Interviewer: What is the starting design, and how does it sit on its target? These are the two chains.

The target, dynein light chain from Ascaridoidea: MSGLSSEVTLSRQPRITLRNVEMNFEQALFAQAVAKEQIIAGNTNEKAIANALKSRFDERYGRCWQCIVGSSFGSFVTHSNNHFIYFYIDDFAVLLYKSA

The starting nanobody: EVKLVESGGGLVQPGGSLRLSCAASGFSSRIGYAGWYRQTPGKQRDLVADIVLDDGPGYGDSVKGRFTISRDNTKNTVYLQMNSLKPEDTAVYYCAAIEPSDLDNYYWGQGTQVTVSS

The predicted pose of the binder on its target:
């Protein structure tokens, strides 16, 4: 007897683990918020999650953001000063940065 | 205990207006991120509008120019002014929030129904 919307709860909280944050607090907060909304919405497609992060960042903060989402990858990138974040949300590693 | 309470939903004719409110309590600091999302049956929740701290608001493409998000930091309350409503805006509207001191927790309200029909 449940309506989908009436039963939204806090029981399904994705877990964030920050690894490397070279980003101002407002942008870091927003990156985590966007990632959380994707997971809570049930999105498990890594490319779709990366696109959501990149698109939201480009629109809010201006172009040239890049995003990689996956469970296992190595990376080295060149980025604008103070425009880099690397974190996990659940089992997804998220790399988000603005190109130099 | 953190709690988000939406209000202001209801039945309205096309072209009408509604103002949604999201009252937050139990937060240890001001809300850092707040957003309004909506969901129709069988679909995922879609972003309607959000605010991050002192940054300007963001809007989903289908509501730009018609909806306005605002906040009252002294009361930890977030508003969504909805003008020029269309049948396509019919959905359950949810408030979501994160406080800066607890980035692990993304809180949702229970939702408020908005129905736009003649």
């Amino acid at each position: 007897m449940s309506g989908l919307s009436s039963e939204v709860t806090l029981s399904r909280q994705p877990r964030i683990t920050l690894r490397n944050v070279e980003m101002n607090f407002e942008q870091a907060l927003f990156a985590q918020a966007v990632a959380k909304e994707q997971i809570i919405a049930g999105n498990t497609n890594e490319k779709a999650i990366a696109n959501a992060l990149k698109s939201r960042f480009d629109e809010r903060y201006g172009r040239c953001w890049q995003c990689i989402v996956g469970s296992s990858f190595g990376s080295f990138v060149t980025h604008s000063n103070n425009h880099f974040i690397y974190f996990y949300i659940d089992d997804f590693a998220v790399l988000l940065y603005k190109s130099a | 205990e953190v709690k988000l309470v939406e209000s202001g939903g209801g039945l309205v004719q096309p072209g009408g207006s509604l103002r949604l409110s999201c009252a937050a309590s139990g937060f240890s600091s001001r809300i850092g991120y707040a957003g309004w999302y909506r969901q129709t049956p069988g679909k995922q929740r879609d972003l309607v509008a959000d605010i991050v701290l002192d940054d300007g608001p963001g809007y989903g493409d289908s509501v730009k120019g018609r909806f306005t998000i605002s906040r009252d930091n002294t009361k930890n309350t977030v508003y969504l002014q909805m003008n020029s409503l269309k049948p396509e805006d019919t959905a359950v509207y949810y408030c979501a929030a994160i406080e800066p001191s607890d980035l692990d927790n993304y809180y949702w309200g229970q939702g408020t129904q908005v129905t736009v029909s003649s």

Designer: It lies across the target's helices. All structures and binding outcomes here are predictions, with nothing measured. Numbering runs sequentially along each chain, without an antibody scheme.

The binder's Y33 in CDR1, V52 and L53 in CDR2, and I98 and P100 in CDR3 cover a hydrophobic patch formed by target F25, L29, F30 and A33. Binder Y106 lies further along that helix, by target K36 and I40. Binder D50 forms salt bridges with target R56 and R60, and binder K64 forms one with target E59.

Interviewer: The first round changes V to I at position 52. What happens?

Designer: The valine rests against target E26 and F30. With isoleucine, the design is predicted to bind far worse, and it has no reliable placement on the target. The site may have little room for an extra carbon.

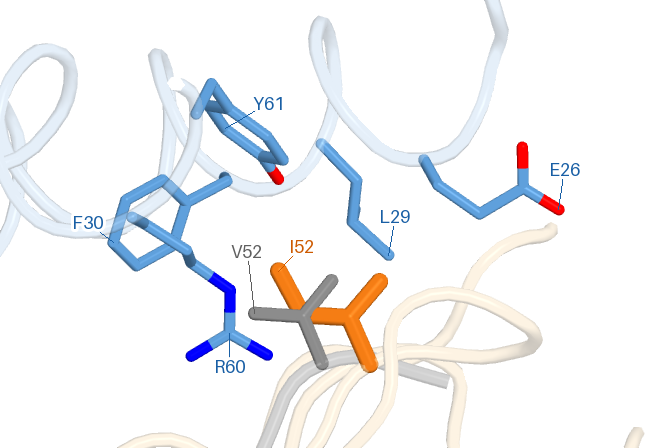
V to I at position 52 near target E26, L29, F30, R60 and Y61, with the old side chain gray, the new one orange and target residues blue. Each close-up shows one of several predicted models, with close polar atoms joined by dashes; only those that persist from model to model count as bonds in the text.

Interviewer: What about L to I at position 103?

Designer: This CDR3 leucine touches target Q32, and its backbone hydrogen-bonds to target K36. Predicted binding is about the same, so the start remains the running best. Isoleucine touches target L29 instead and keeps the backbone bond, which may matter more than the side chain's branching.

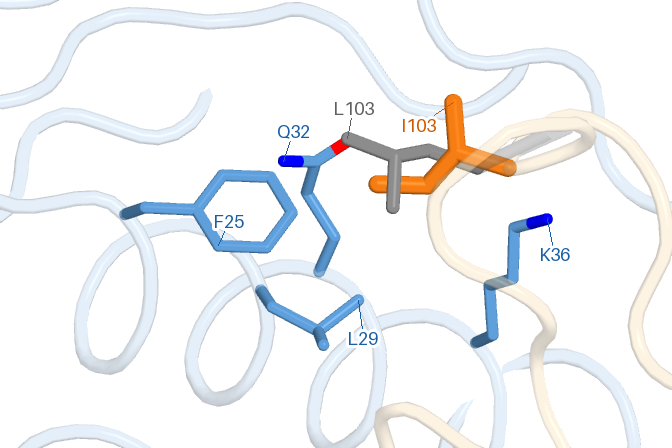
L to I at position 103, with target F25, L29, Q32 and K36.

Interviewer: And L to N at position 53 together with Y to N at position 106?

Designer: The leucine contacts target F25, E26 and L29. The tyrosine lies against target A33, K36 and I40, with a backbone hydrogen bond to Q13. The pair is predicted to bind far worse, with no dependable pose. Small polar side chains probably cover these surfaces poorly, though neither substitution can be blamed alone.

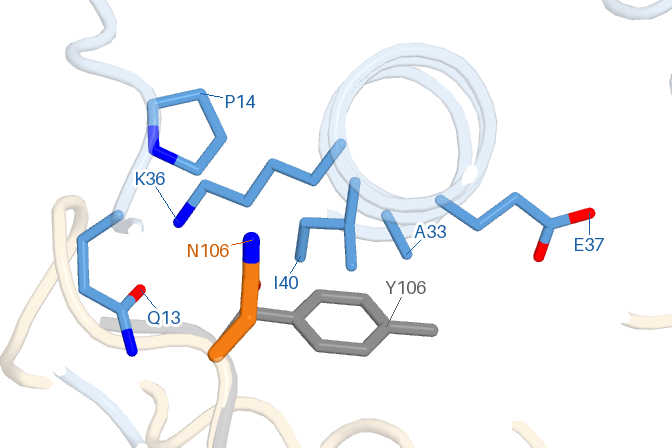
Y to N at position 106, overlaid on the earlier pose, with target Q13, A33, K36 and I40.

Interviewer: How does P to I at position 57 fare?

Designer: The proline, in CDR2, only grazes target R60. This variant is predicted to bind better and becomes the running best. Isoleucine also just grazes that arginine, so direct contact doesn't explain the gain. Elsewhere, binder V52 takes over from L53 in touching target L29, and binder Y106 gains target E37. Removing proline's backbone constraint may let the loop settle differently.

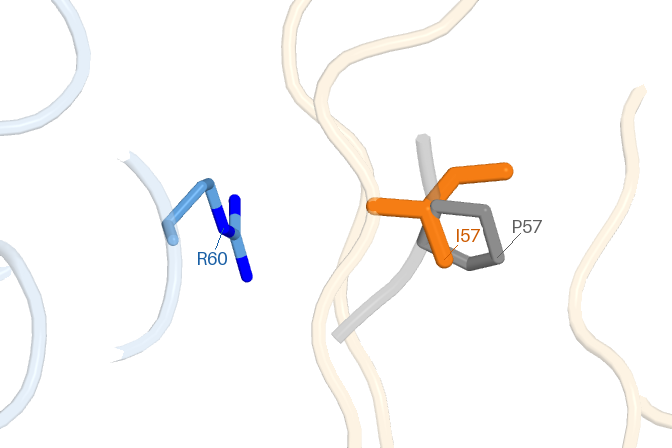
P to I at position 57, beside target R60.

Interviewer: With I57 carried forward, what does V to K at position 52 do?

Designer: The valine now sits against target E26, L29 and F30. Lysine is predicted to bind far worse, and its complex is uncertain. Although it could in principle pair with the glutamate, both it and isoleucine are larger than valine, which suggests a tight site.

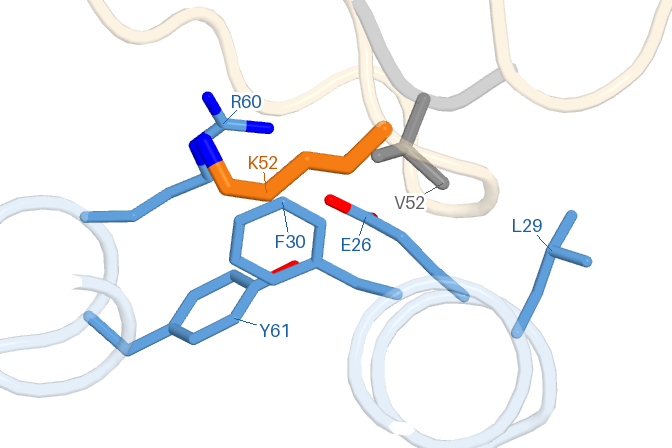
V to K at position 52, overlaid on the earlier pose, with target E26, L29 and F30.

Interviewer: Next come L to I at position 53 and L to D at position 103.

Designer: Binder L53 touches target F25 and E26, while binder L103 makes its backbone bond to target K36. Predicted binding is far worse, leaving no trustworthy contacts to read. Altered branching at 53 or a charge near the hydrophobic patch at 103 could be responsible.

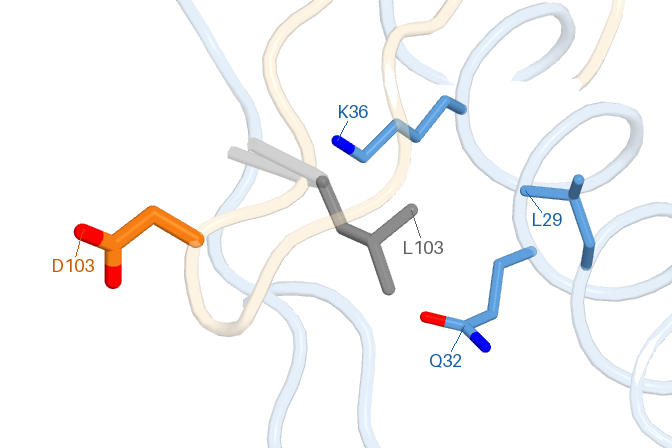
L to D at position 103, overlaid on the earlier pose, with target L29, Q32 and K36.

Interviewer: What about L to I at position 103 with Y to L at position 106?

Designer: The leucine's backbone bonds to target K36. The tyrosine's bonds to target Q13, and the residue lies along K36, E37 and I40. This design is predicted to bind worse and lacks a settled pose. Both positions stay hydrophobic, so shape may be the issue, but the cause is unresolved.

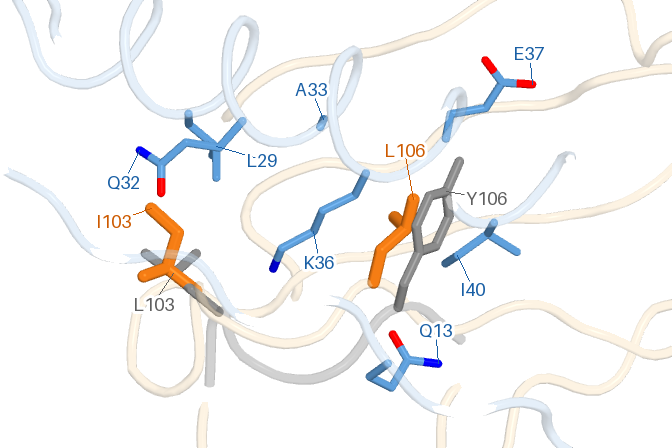
Y to L at position 106 and L to I at position 103, with target Q13, L29, K36, E37 and I40.

Interviewer: And G to E at position 58?

Designer: This CDR2 glycine has only glancing contact with target R60. Glutamate is predicted to bind worse. No reliable pose emerges to support a salt bridge with the nearby arginines, and a side chain here may simply be hard to accommodate.

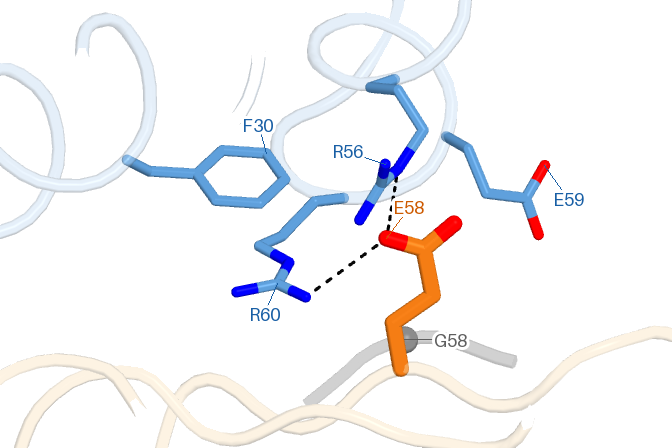
G to E at position 58, with target F30, R56, E59 and R60.

Interviewer: The next round pairs Y to R at position 59 with Y to F at position 107.

Designer: Binder Y59 brushes target E59, and binder Y107 leans on target L10. Together, the substitutions are predicted to make binding far worse, and the placement becomes unclear. One adds positive charge near an arginine-bearing helix and the other removes a hydroxyl. Either could contribute.

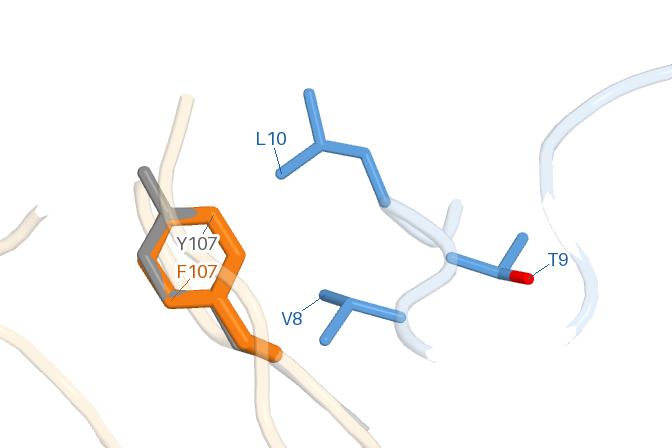
Y to F at position 107, overlaid on the earlier pose, with target V8, T9 and L10.

Interviewer: What happens with G to S at position 56?

Designer: The glycine's backbone hydrogen-bonds to target R60. On this running best, serine is predicted to bind far worse. The pose is too uncertain for contacts to explain why.

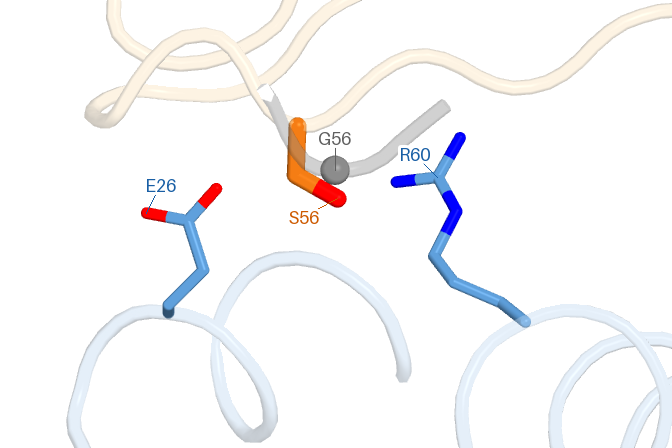
G to S at position 56, with target E26 and R60.

Interviewer: And Y to D at position 106?

Designer: The tyrosine covers target K36, E37 and I40 and bonds through its backbone to Q13. Aspartate is predicted to bind far worse, with no convincing placement. It is probably too short and polar to cover that surface, and it would bring negative charge near target E37.

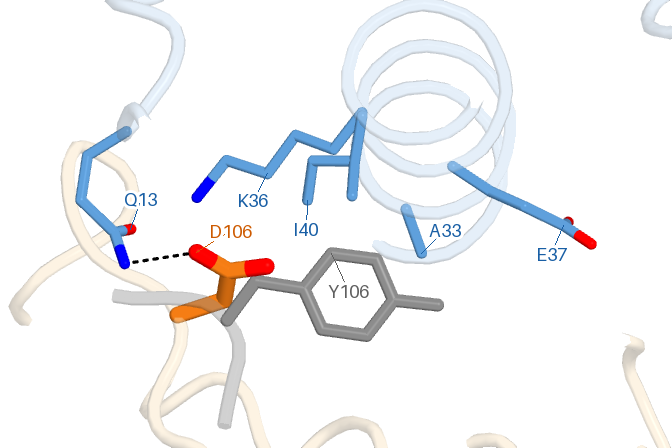
Y to D at position 106, with target Q13, A33, K36, E37 and I40.

Interviewer: Over in CDR1, what about Y to I at position 33?

Designer: That tyrosine rests on target F30 and A33. The prediction is far worse binding, without a well-defined complex. A shorter, branched side chain likely cannot replace the ring's broad contact with the hydrophobic patch.

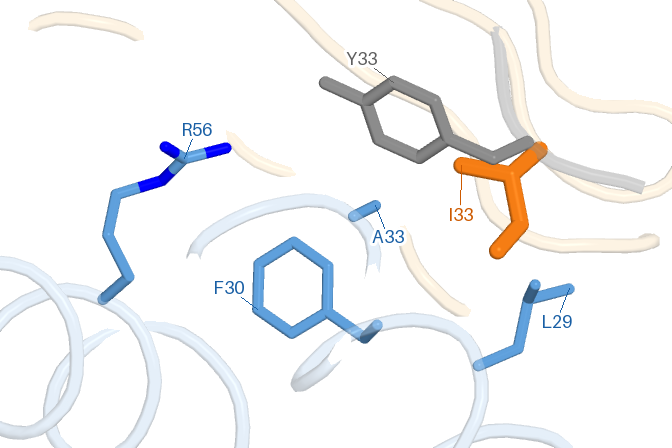
Y to I at position 33, overlaid on the earlier pose, with target L29, F30, A33 and R56.

Interviewer: How about P to L at position 100?

Designer: This CDR3 proline touches target F25. Leucine is predicted to bind far better, and it joins I57 in the running best. It keeps that contact while its neighbours gain others: binder L103 meets target L29, the backbone of binder D104 hydrogen-bonds to target K36, and binder N105 reaches target Q13. Leucine plausibly preserves the hydrophobic contact while freeing CDR3 to fit more closely.

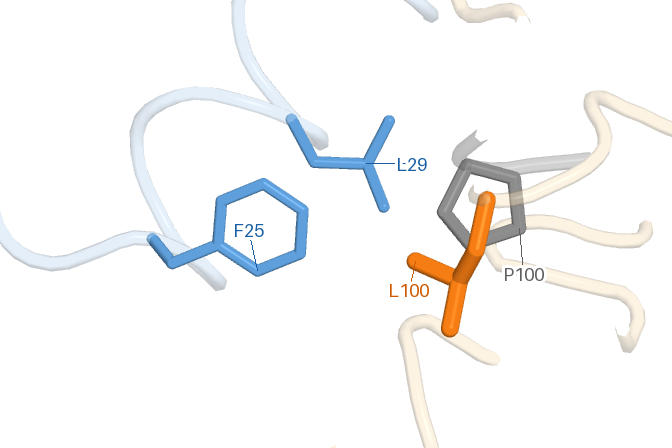
P to L at position 100, with target F25 and L29.

Interviewer: From there, what do V to I at position 52 and G to F at position 58 do?

Designer: The valine contacts target E26, L29 and F30, and the glycine skims target R60. The combination is predicted to bind far worse. Isoleucine keeps the valine's contacts and adds target R60, while phenylalanine lies against target E59 and R60. However, binder K64 loses its salt bridge to target E59, and binder D61 also ends up away from that like-charged glutamate. The added bulk may displace this edge of the interface, so new contacts need not mean a better fit.

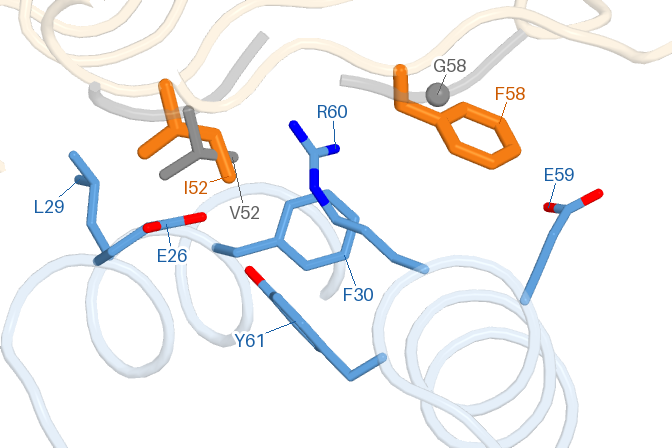
V to I at position 52 and G to F at position 58, with target E26, L29, F30, E59 and R60.

Interviewer: What about Y to L at position 106 on its own?

Designer: The tyrosine still meets target K36, E37 and I40, with its backbone bond to Q13. Predicted binding is essentially unchanged, and the running best keeps tyrosine. Leucine retains all those contacts, though binder L103 loses target L29. In this background, a sizeable hydrophobic side chain seems sufficient without the ring or hydroxyl.

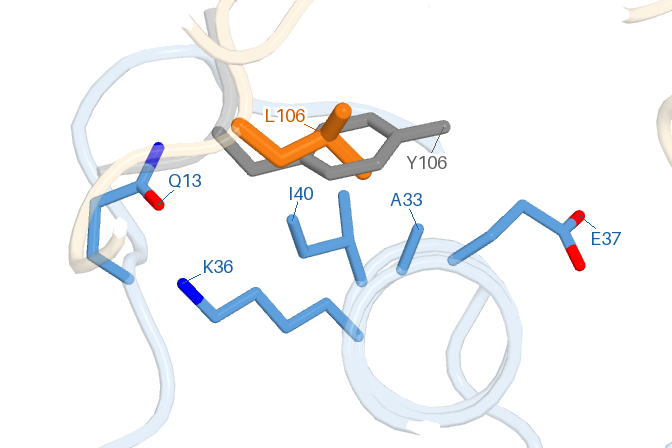
Y to L at position 106, with target Q13, A33, K36, E37 and I40.

Interviewer: And G to S at position 56 combined with E to Y at position 99?

Designer: The glycine has its backbone bond to target R60, while the glutamate, in CDR3, makes no lasting target contact. This pair is predicted to bind better, and both substitutions enter the running best. Serine keeps the backbone bond, nestles against target E26, and adds hydrogen bonds to E26 and R60. The tyrosine has no steady partner on the target. Binder W108 regains target I40, and binder L103 loses target L29.

The serine's bonds look useful, yet serine alone is predicted to bind far worse in the earlier background. Its effect may depend on binder Y99, L100 or both, so neither new substitution gets sole credit.

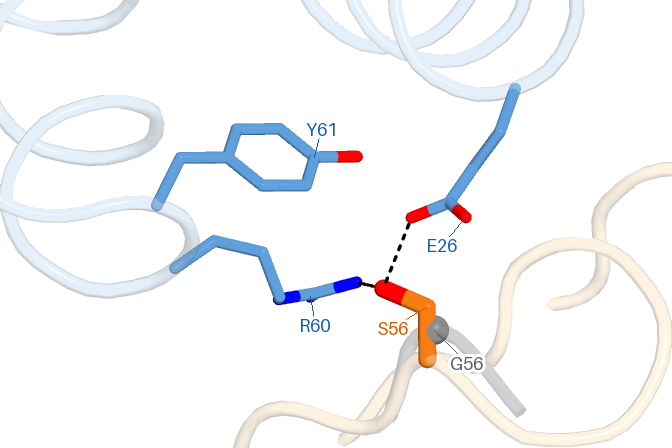
G to S at position 56, with target E26, R60 and Y61.

Interviewer: What does N to Y at position 105 do?

Designer: The asparagine touches target Q13, in a loop. The variant is predicted to bind about equally well, so the running best stands. Tyrosine touches the same residue, and its larger ring apparently finds nothing more to hold.

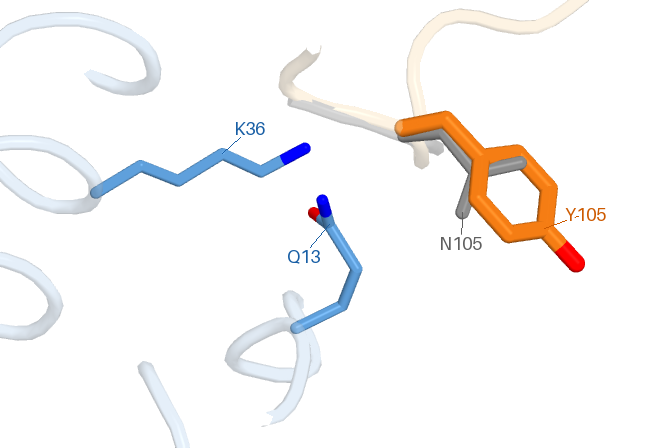
N to Y at position 105, with target Q13 and K36.

Interviewer: And I to F at position 57 with Y to G at position 106?

Designer: The isoleucine grazes target R60, and the tyrosine spans target K36, E37 and I40 while bonding to Q13. This variant is predicted to bind far worse. Phenylalanine still only brushes the arginine. Glycine keeps the backbone bond but loses all the packing along the helix, which is the likelier cause, although the two substitutions aren't separated.

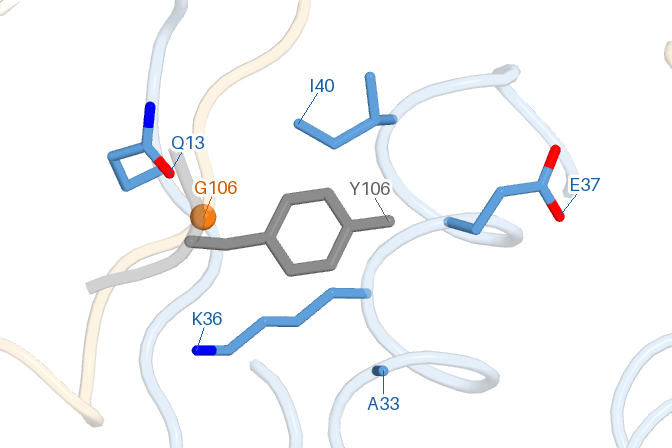
Y to G at position 106, with target Q13, A33, K36, E37 and I40.

Interviewer: Which design comes out best overall?

Designer: The one carrying G to S at position 56, P to I at position 57, E to Y at position 99 and P to L at position 100. It is predicted to bind far better than the start, with a confidently modelled interface.

Its sequence is: EVKLVESGGGLVQPGGSLRLSCAASGFSSRIGYAGWYRQTPGKQRDLVADIVLDDSIGYGDSVKGRFTISRDNTKNTVYLQMNSLKPEDTAVYYCAAIYLSDLDNYYWGQGTQVTVSS

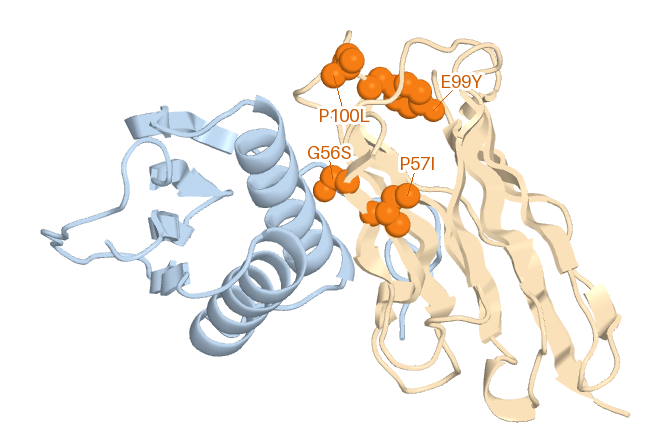
The whole final complex, with the target pale blue, the binder pale orange and side chains that differ from the start as orange spheres.

Interviewer: So what does this target want from a binder?

Designer: The predictions favor close hydrophobic cover of target F25, L29, F30 and A33. On the binder, that means an aromatic ring at 33, a compact valine at 52, and aliphatic side chains at 53, 98 and 100. Position 106 needs enough nonpolar bulk to span target K36, E37 and I40. Tyrosine serves, as does leucine in the design with L100. Isoleucine at 57 and leucine at 100 are favored over proline, apparently through better seating of the loops.

Polar contacts surround this core. Binder D50 pairs with target R56 and R60, and binder K64 with target E59, though neither position is varied here. The CDR3 backbone bonds to target K36 and Q13. Binder S56 links target E26 and R60, but is favored only in the company of binder Y99 and L100.

The predictions argue against enlarging binder position 52, replacing glycine at 58 with a large or acidic residue, trading the ring at 33 for isoleucine, or making 106 small or acidic.